Target, archaeal ribonuclease P protein component 1: MNGTKVNINPENLPRHELIGLEAEVIKSADESQIGICGKVTDETKSMLEIDGKKVEKENCKFLFELPDGTKVELDGKLIDERPADRIDQKLPGKWDYIES

Starting design, an 84-residue minibinder: HYTMNIMAREMPDGIIDVLAIVKDGGVTLHFLMRYDKRKKELRPLMIMRTEGNRIIAVISPEDASPEDRAFYYEAHRRALKRLQ

Backbone model:
Amino acid sequence: MNGTKVNINPENLPRHELIGLEAEVIKSADESQIGICGKVTDETKSMLEIDGKKVEKENCKFLFELPDGTKVELDGKLIDERPADRIDQKLPGKWDYIES
Amino acid sequence: HYTMNIMAREMPDGIIDVLAIVKDGGVTLHFLMRYDKRKKELRPLMIMRTEGNRIIAVISPEDASPEDRAFYYEAHRRALKRLQ
Repeated sequence: MNGTKVNINPENLPRHELIGLEAEVIKSADESQIGICGKVTDETKSMLEIDGKKVEKENCKFLFELPDGTKVELDGKLIDERPADRIDQKLPGKWDYIES
Repeated sequence: HYTMNIMAREMPDGIIDVLAIVKDGGVTLHFLMRYDKRKKELRPLMIMRTEGNRIIAVISPEDASPEDRAFYYEAHRRALKRLQ
């Protein structure tokens, strides 16, 4: 049944698989890395590989393009974790209000 | 003036996700936090800021503006009160 996986959106992006997404480095502590763009092809705890180039997650801000065309500016500190630990493996419960 | 709505959802392993949505003028802020029922701790995860265009900013709480941080602290306080 389709719908057993959560579709990628800006809220779940930091805990979603990143491989295959289009990404651009828009800010970096290493200015030579600004403008690196392409598909994410690999990830480790501290690094992303974009367009064959490895960049340190913690030092960069990224612009991701989601499949629906939404663009998300993401602080690399939010994804500075091993993929196995970062990516949610189980379906969440439903949202319910607790304060309004 | 602003509005604040707080939602929660059950997650595996004794975790509750908490989402506070603040609307203030043309800006919407989403504060995502995670409550550990065992430790009784509510930790920040991220801030999502939108201003009516297709580019959305997802920001570390540590890098939040003073204004956004003030909204975060209030959201955190209200959420923790409800969860405990």

The site had two main parts. The target's strand from G69 to D75 paired with the binder's fifth strand, next to a patch around target P10, P14 and L78. The target's tail, from P92 to S100, ran along the binder's first strand and reached its helix. All structures and binding outcomes described here came from computational prediction, and none was measured.

When N5→M + I6→T was applied to the starting design, predicted binding weakened. Binder M5 still lay against target Y97 but no longer reached S100. T6 kept the backbone hydrogen bonds to target I98 and E99, yet its side chain touched only I98, and binder L83 lost contact with that residue. A smaller, more polar side chain may have loosened the packing around the tail, though either mutation could have been responsible. The starting design remained the running best.

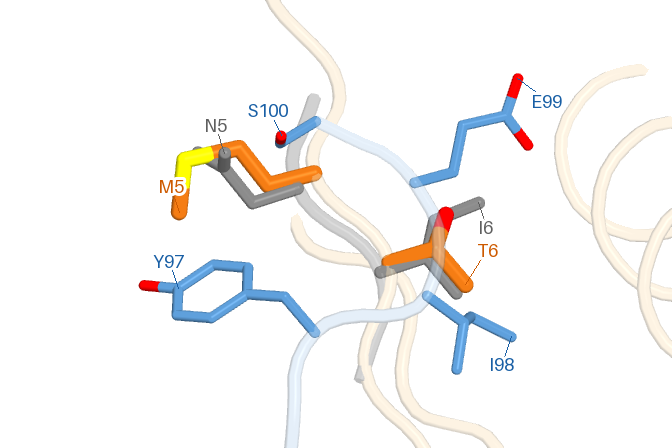
N5→M + I6→T beside target Y97, I98, E99 and S100, with old side chains in gray, new ones in orange and target residues in blue. Each close-up shows one of several predicted models, with close polar atoms joined by dashes; some don't hold up in repeat predictions, and the text doesn't count them.

The R9→Q mutant looked like an improvement in the model. On the binder's first strand, R9 had rested against target P92, G93 and W95, with its positive charge near target R15. Glutamine kept that packing, removed the like-charge pairing and hydrogen-bonded to the G93 backbone, which plausibly explains the gain. The pose also shifted: binder E10, M11 and P12 let go of the tail, while binder H30, L32 and M46 settled on target P10. This variant became the running best.

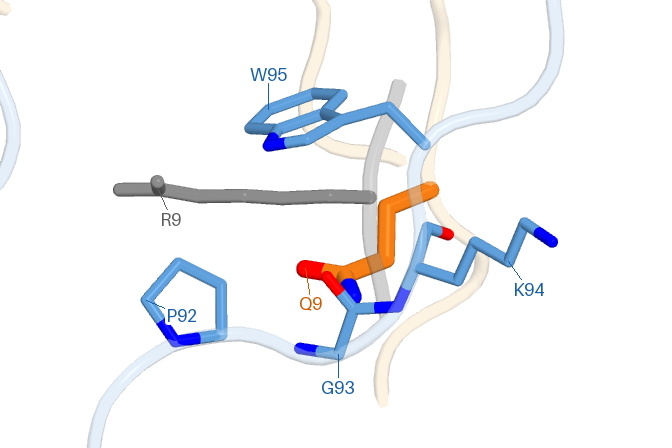
R9→Q with target P92, G93, K94 and W95.

Within the binder, the D63→G change sharply decreased predicted affinity. This loop aspartate had sat near target D75, so removing its charge might have seemed helpful, but the variant could not be placed on the target with confidence. The contacts did not explain this; glycine may have made the loop too flexible.

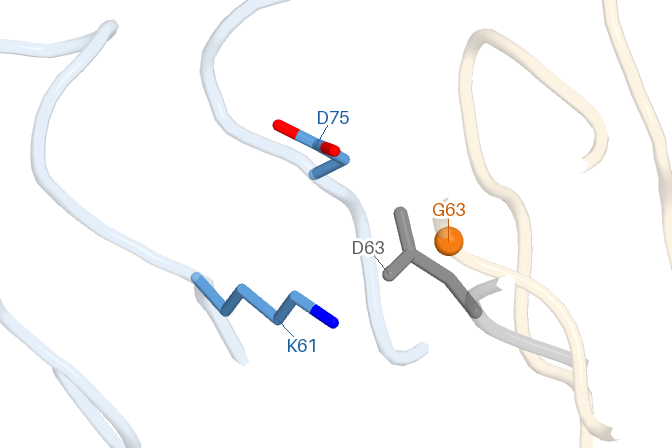
D63→G near target K61 and D75.

Under R78→Y, computed affinity went down steeply. Both side chains at this position on the binder's helix touched target E99, but binder L32, M46 and M48 lost contacts with target P10, P14 and I8, respectively. Arginine's positive charge may suit the neighboring glutamate better than an aromatic ring does, although the distant losses had no obvious cause.

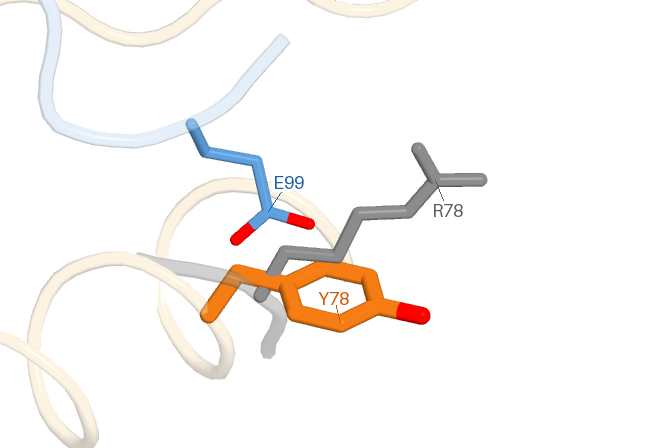
R78→Y beside target E99.

With N5→P + Q9→R applied, the modelled interaction weakened. Binder P5 still touched target Y97. The restored arginine formed a salt bridge with target E11, but it again sat near R15 and lacked glutamine's hydrogen bond to G93. The pose shifted, and binder H30, L32 and M46 left target P10. This agreed with the earlier preference for glutamine, though proline in a strand may have added its own cost.

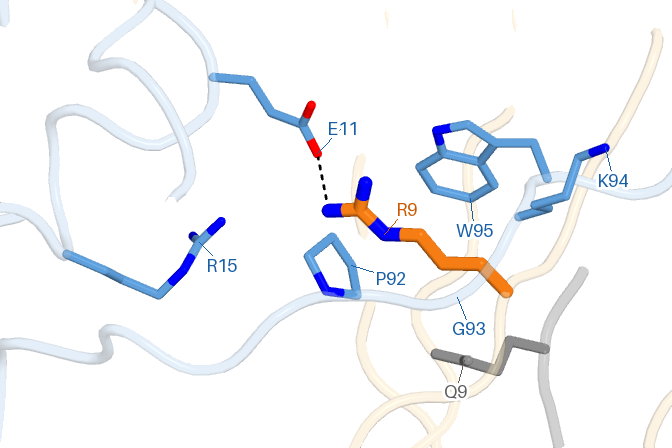
Q9→R with target E11, R15 and P92 through W95.

The I56→L mutant looked like a large step backward in the prediction. Binder I56, on the fifth strand, had leaned against target E73, and with leucine no reliable complex emerged. The two residues are the same size, but isoleucine branches at its β-carbon, a shape that favors strands and may have steadied this one.

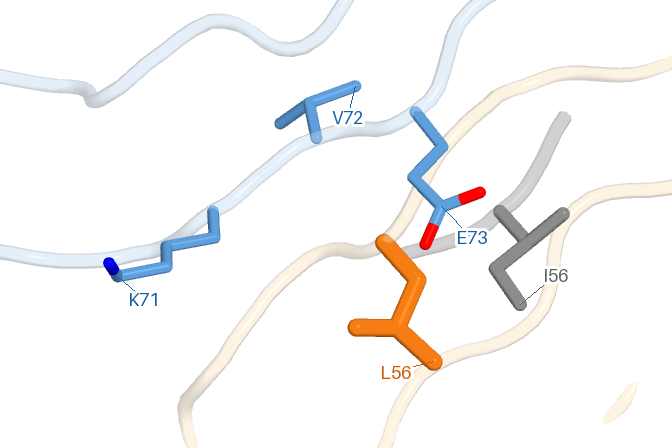
I56→L laid onto the running best's pose, with target K71, V72 and E73.

The H30→L change, on the binder's third strand, greatly decreased expected affinity. Histidine had rested on target P10, whereas the leucine variant found no convincing binding mode. Flat aromatic rings often stack well against proline, so a greasy side chain without a ring may have been a poor substitute.

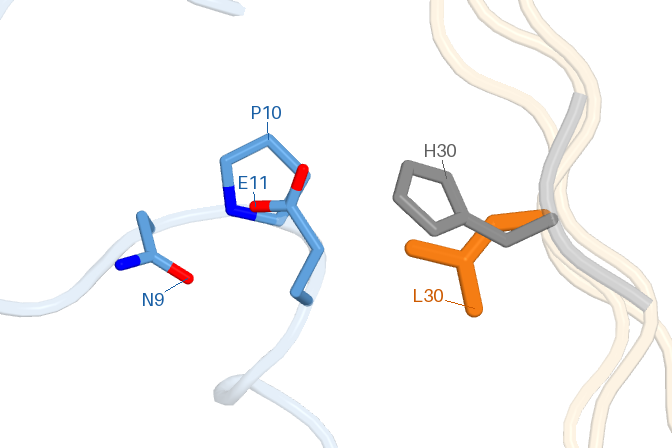
H30→L beside target N9, P10 and E11.

Under A57→G, predicted affinity fell a long way. In the running best, the backbone of binder A57 hydrogen-bonded to target E73 and D75, but the variant's placement was uncertain. Glycine can make the same bonds in principle, so its extra flexibility and missing methyl group were the likelier causes.

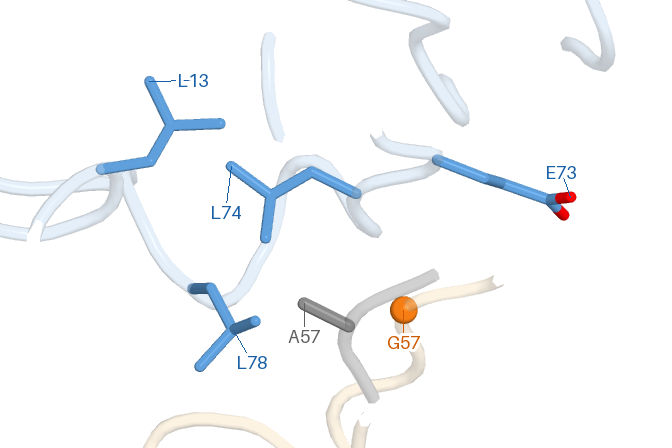
A57→G among target L13, E73, L74 and L78.

When I55→L was applied, computed binding weakened severely. Binder I55 had done two jobs on the fifth strand: its side chain nestled against target I8, T70 and V72, and its backbone paired with K71 and E73. Leucine gave no dependable pose, suggesting that this spot required a particular shape as well as hydrophobicity.

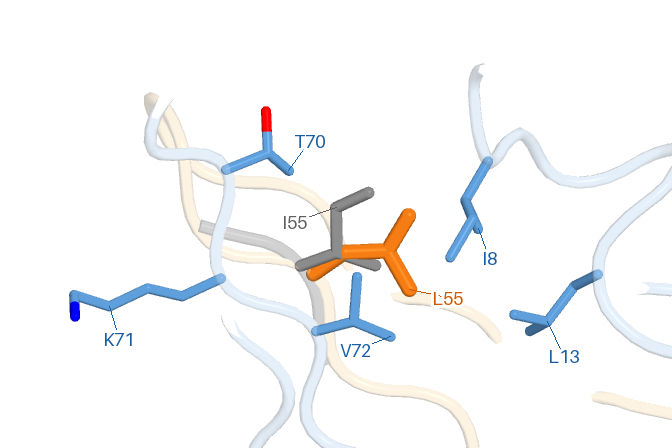
I55→L among target I8, L13, T70, K71 and V72.

As modelled, the N5→S + V58→Q mutant looked like a major step backward. Binder S5 still touched target Y97, and Q58, like the valine before it, only grazed D75 and L78. Binder H30, L32 and M46 came away from target P10, while I55 moved onto it. The nearly unchanged local contacts did not explain the drop, and neither mutation could be singled out.

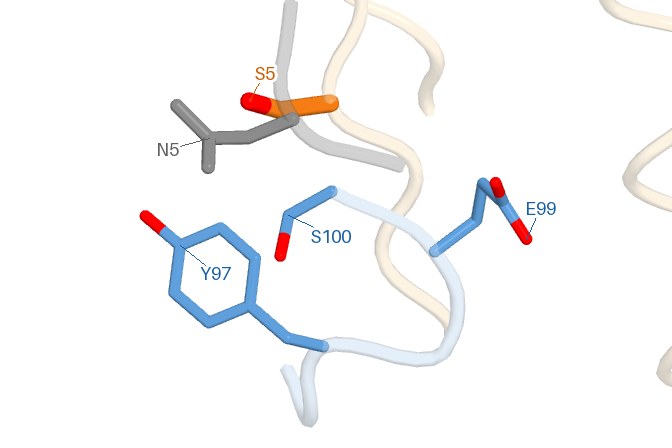
N5→S near target Y97, E99 and S100.

Within the binder, the A8→L + D17→E change strongly decreased predicted affinity. Binder L8 kept alanine's backbone bond to target D96 and its contact with I98. On the second strand, E17 gave up aspartate's packing on target W95 and formed salt bridges with R15 and K90, though close to the negative D88. Binder H30 and L32 also lost target P10. The new salt bridges apparently did not repay the lost packing, but the share due to each mutation was unclear.

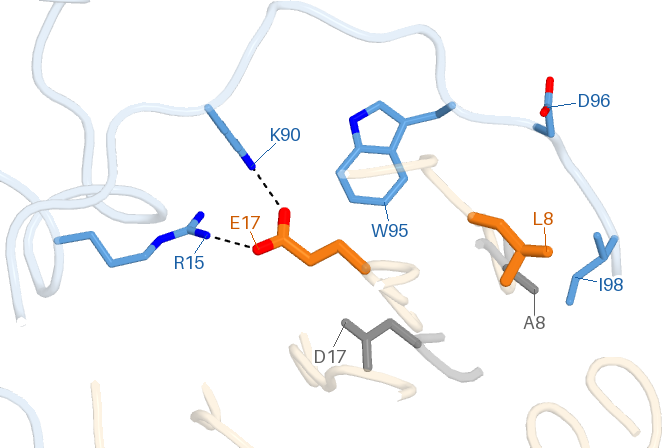
A8→L + D17→E with target R15, K90, W95, D96 and I98.

Under H30→L + I55→D, expected affinity went down drastically, and the model could not settle on a complex. Binder H30 had covered target P10, and I55 had met I8, T70 and V72. A charged aspartate would be expected to fit that largely nonpolar spot badly, but H30→L alone had already had this effect, so the variant said little about position 55.

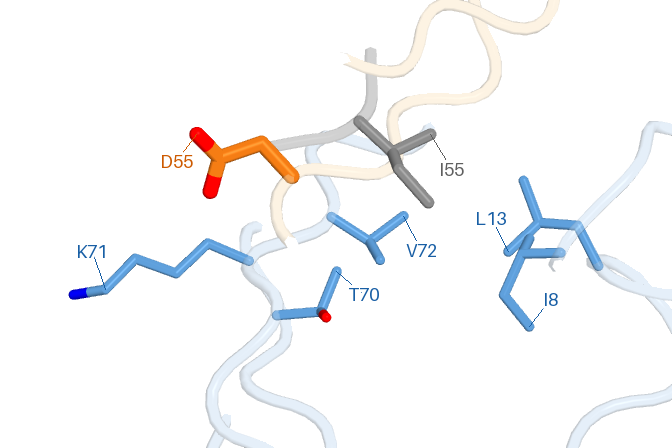
I55→D laid onto the running best's pose, with target I8, L13, T70, K71 and V72.

With I56→H applied, predicted binding became far weaker. Histidine might have offered a polar partner to target E73, which binder I56 had touched, yet no trustworthy pose resulted. Like leucine, it lacks a β-branch, supporting the idea that isoleucine helped hold the strand in shape.

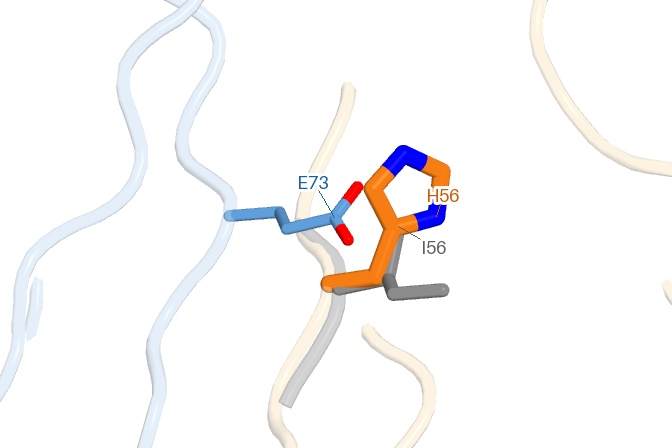
I56→H beside target E73.

The Q9→P mutant looked far poorer in the calculation, with no well-defined bound arrangement. Binder Q9 had lain along target P92, G93 and W95 and bonded to the G93 backbone. Proline cannot donate that hydrogen bond, and its ring probably distorted the first strand as well.

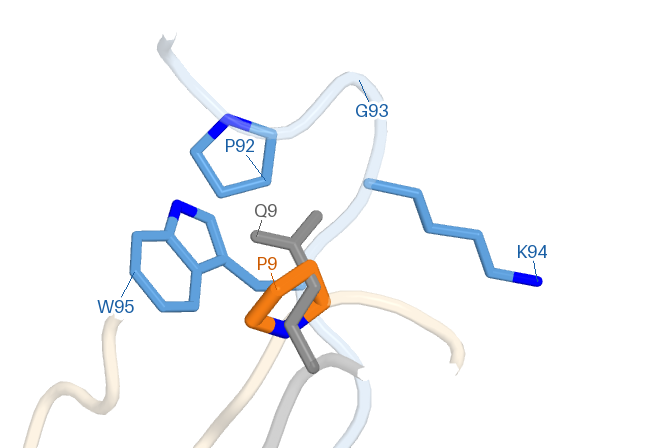
Q9→P with target P92, G93, K94 and W95.

The R82→Y change, in the binder's helix, decreased modelled affinity by a wide margin. Arginine had formed a salt bridge with target E99, whereas tyrosine lay against I98. Binder I6 also lost its backbone bond and packing with E99, and binder H30 left target P10. The charge pair therefore seemed to help pin down the end of the tail.

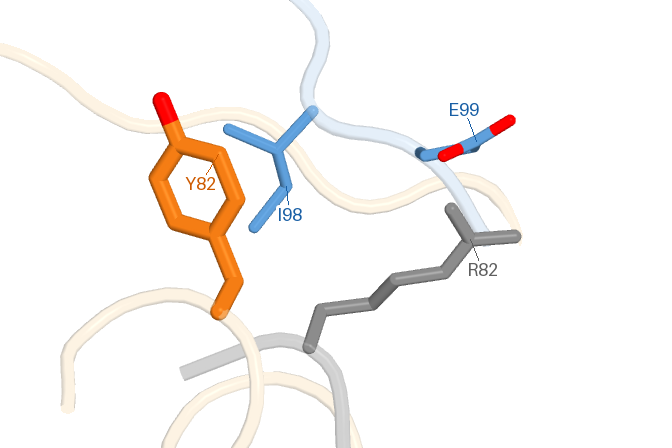
R82→Y beside target I98 and E99.

Under R54→W + I59→S, predicted affinity went up. On the binder's fifth strand, position 54 traded a salt bridge with target E73 for packing against L63 and K71, where a broad ring can cover the leucine and the lysine's hydrocarbon stem. In the following loop, I59 had touched target K77 and L78. Serine kept the L78 contact and hydrogen-bonded to D75 through both backbone and side chain. Either mutation could have supplied the gain, and both were carried into the new running best.

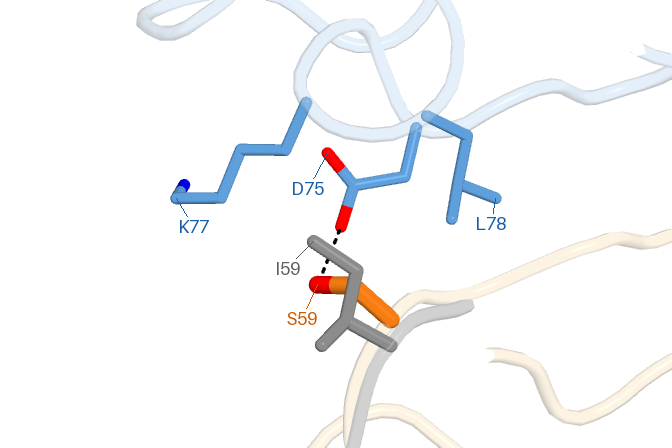
I59→S with target D75, K77 and L78.

When W54→F was applied to that design, computed binding weakened greatly. Binder F54 touched target K71 and E73 but no longer reached L63, and binder L32 lost target P10. Tryptophan's larger ring thus appeared to matter, although this did not show how much it had gained over arginine. The running best kept W54.

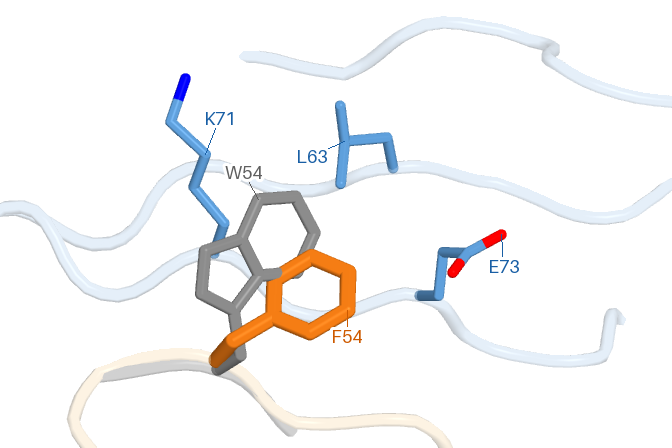
W54→F with target L63, K71 and E73.

The best design overall carried R9→Q + R54→W + I59→S. It was predicted to bind far better than the starting design, with a confidently modelled interface.

Final sequence: HYTMNIMAQEMPDGIIDVLAIVKDGGVTLHFLMRYDKRKKELRPLMIMRTEGNWIIAVSSPEDASPEDRAFYYEAHRRALKRLQ

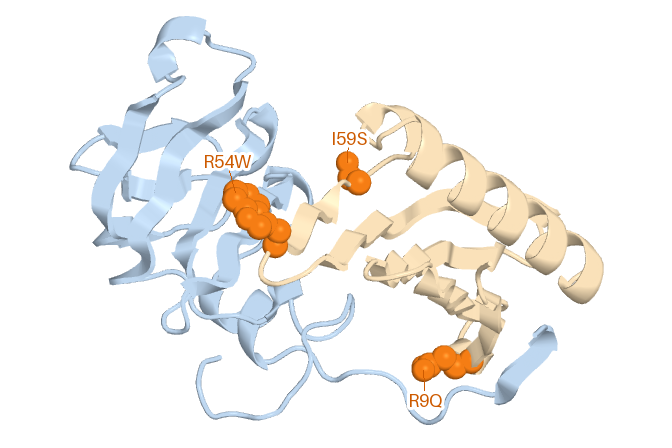
The final complex, with the target in pale blue, the binder in pale orange and the side chains that differ from the start as orange spheres.

For this target, the predictions favored a binder that paired backbone to backbone in two places. Along target K71 to D75, they favored tryptophan at binder position 54 reaching target L63, isoleucines at 55 and 56, and alanine over glycine at 57. A small hydrogen-bonding serine at 59 suited target D75, though it was only tested alongside W54. Beside this strand, target P10 was covered by binder H30, L32, M46 and M48, with histidine preferred to leucine at 30.

Along the tail, binder I6 and A8 supplied the backbone pairing, and M7, D17 and L19 lay against target W95. The predictions favored a neutral hydrogen-bond donor, glutamine, at binder position 9, and arginines at 78 and 82 near target E99. They disfavored a positive charge or proline at 9, glycine at 57 or 63, tyrosine in place of those helix arginines, and even mild-looking swaps on the fifth strand. New salt bridges did not rescue variants that had lost packing on target P10.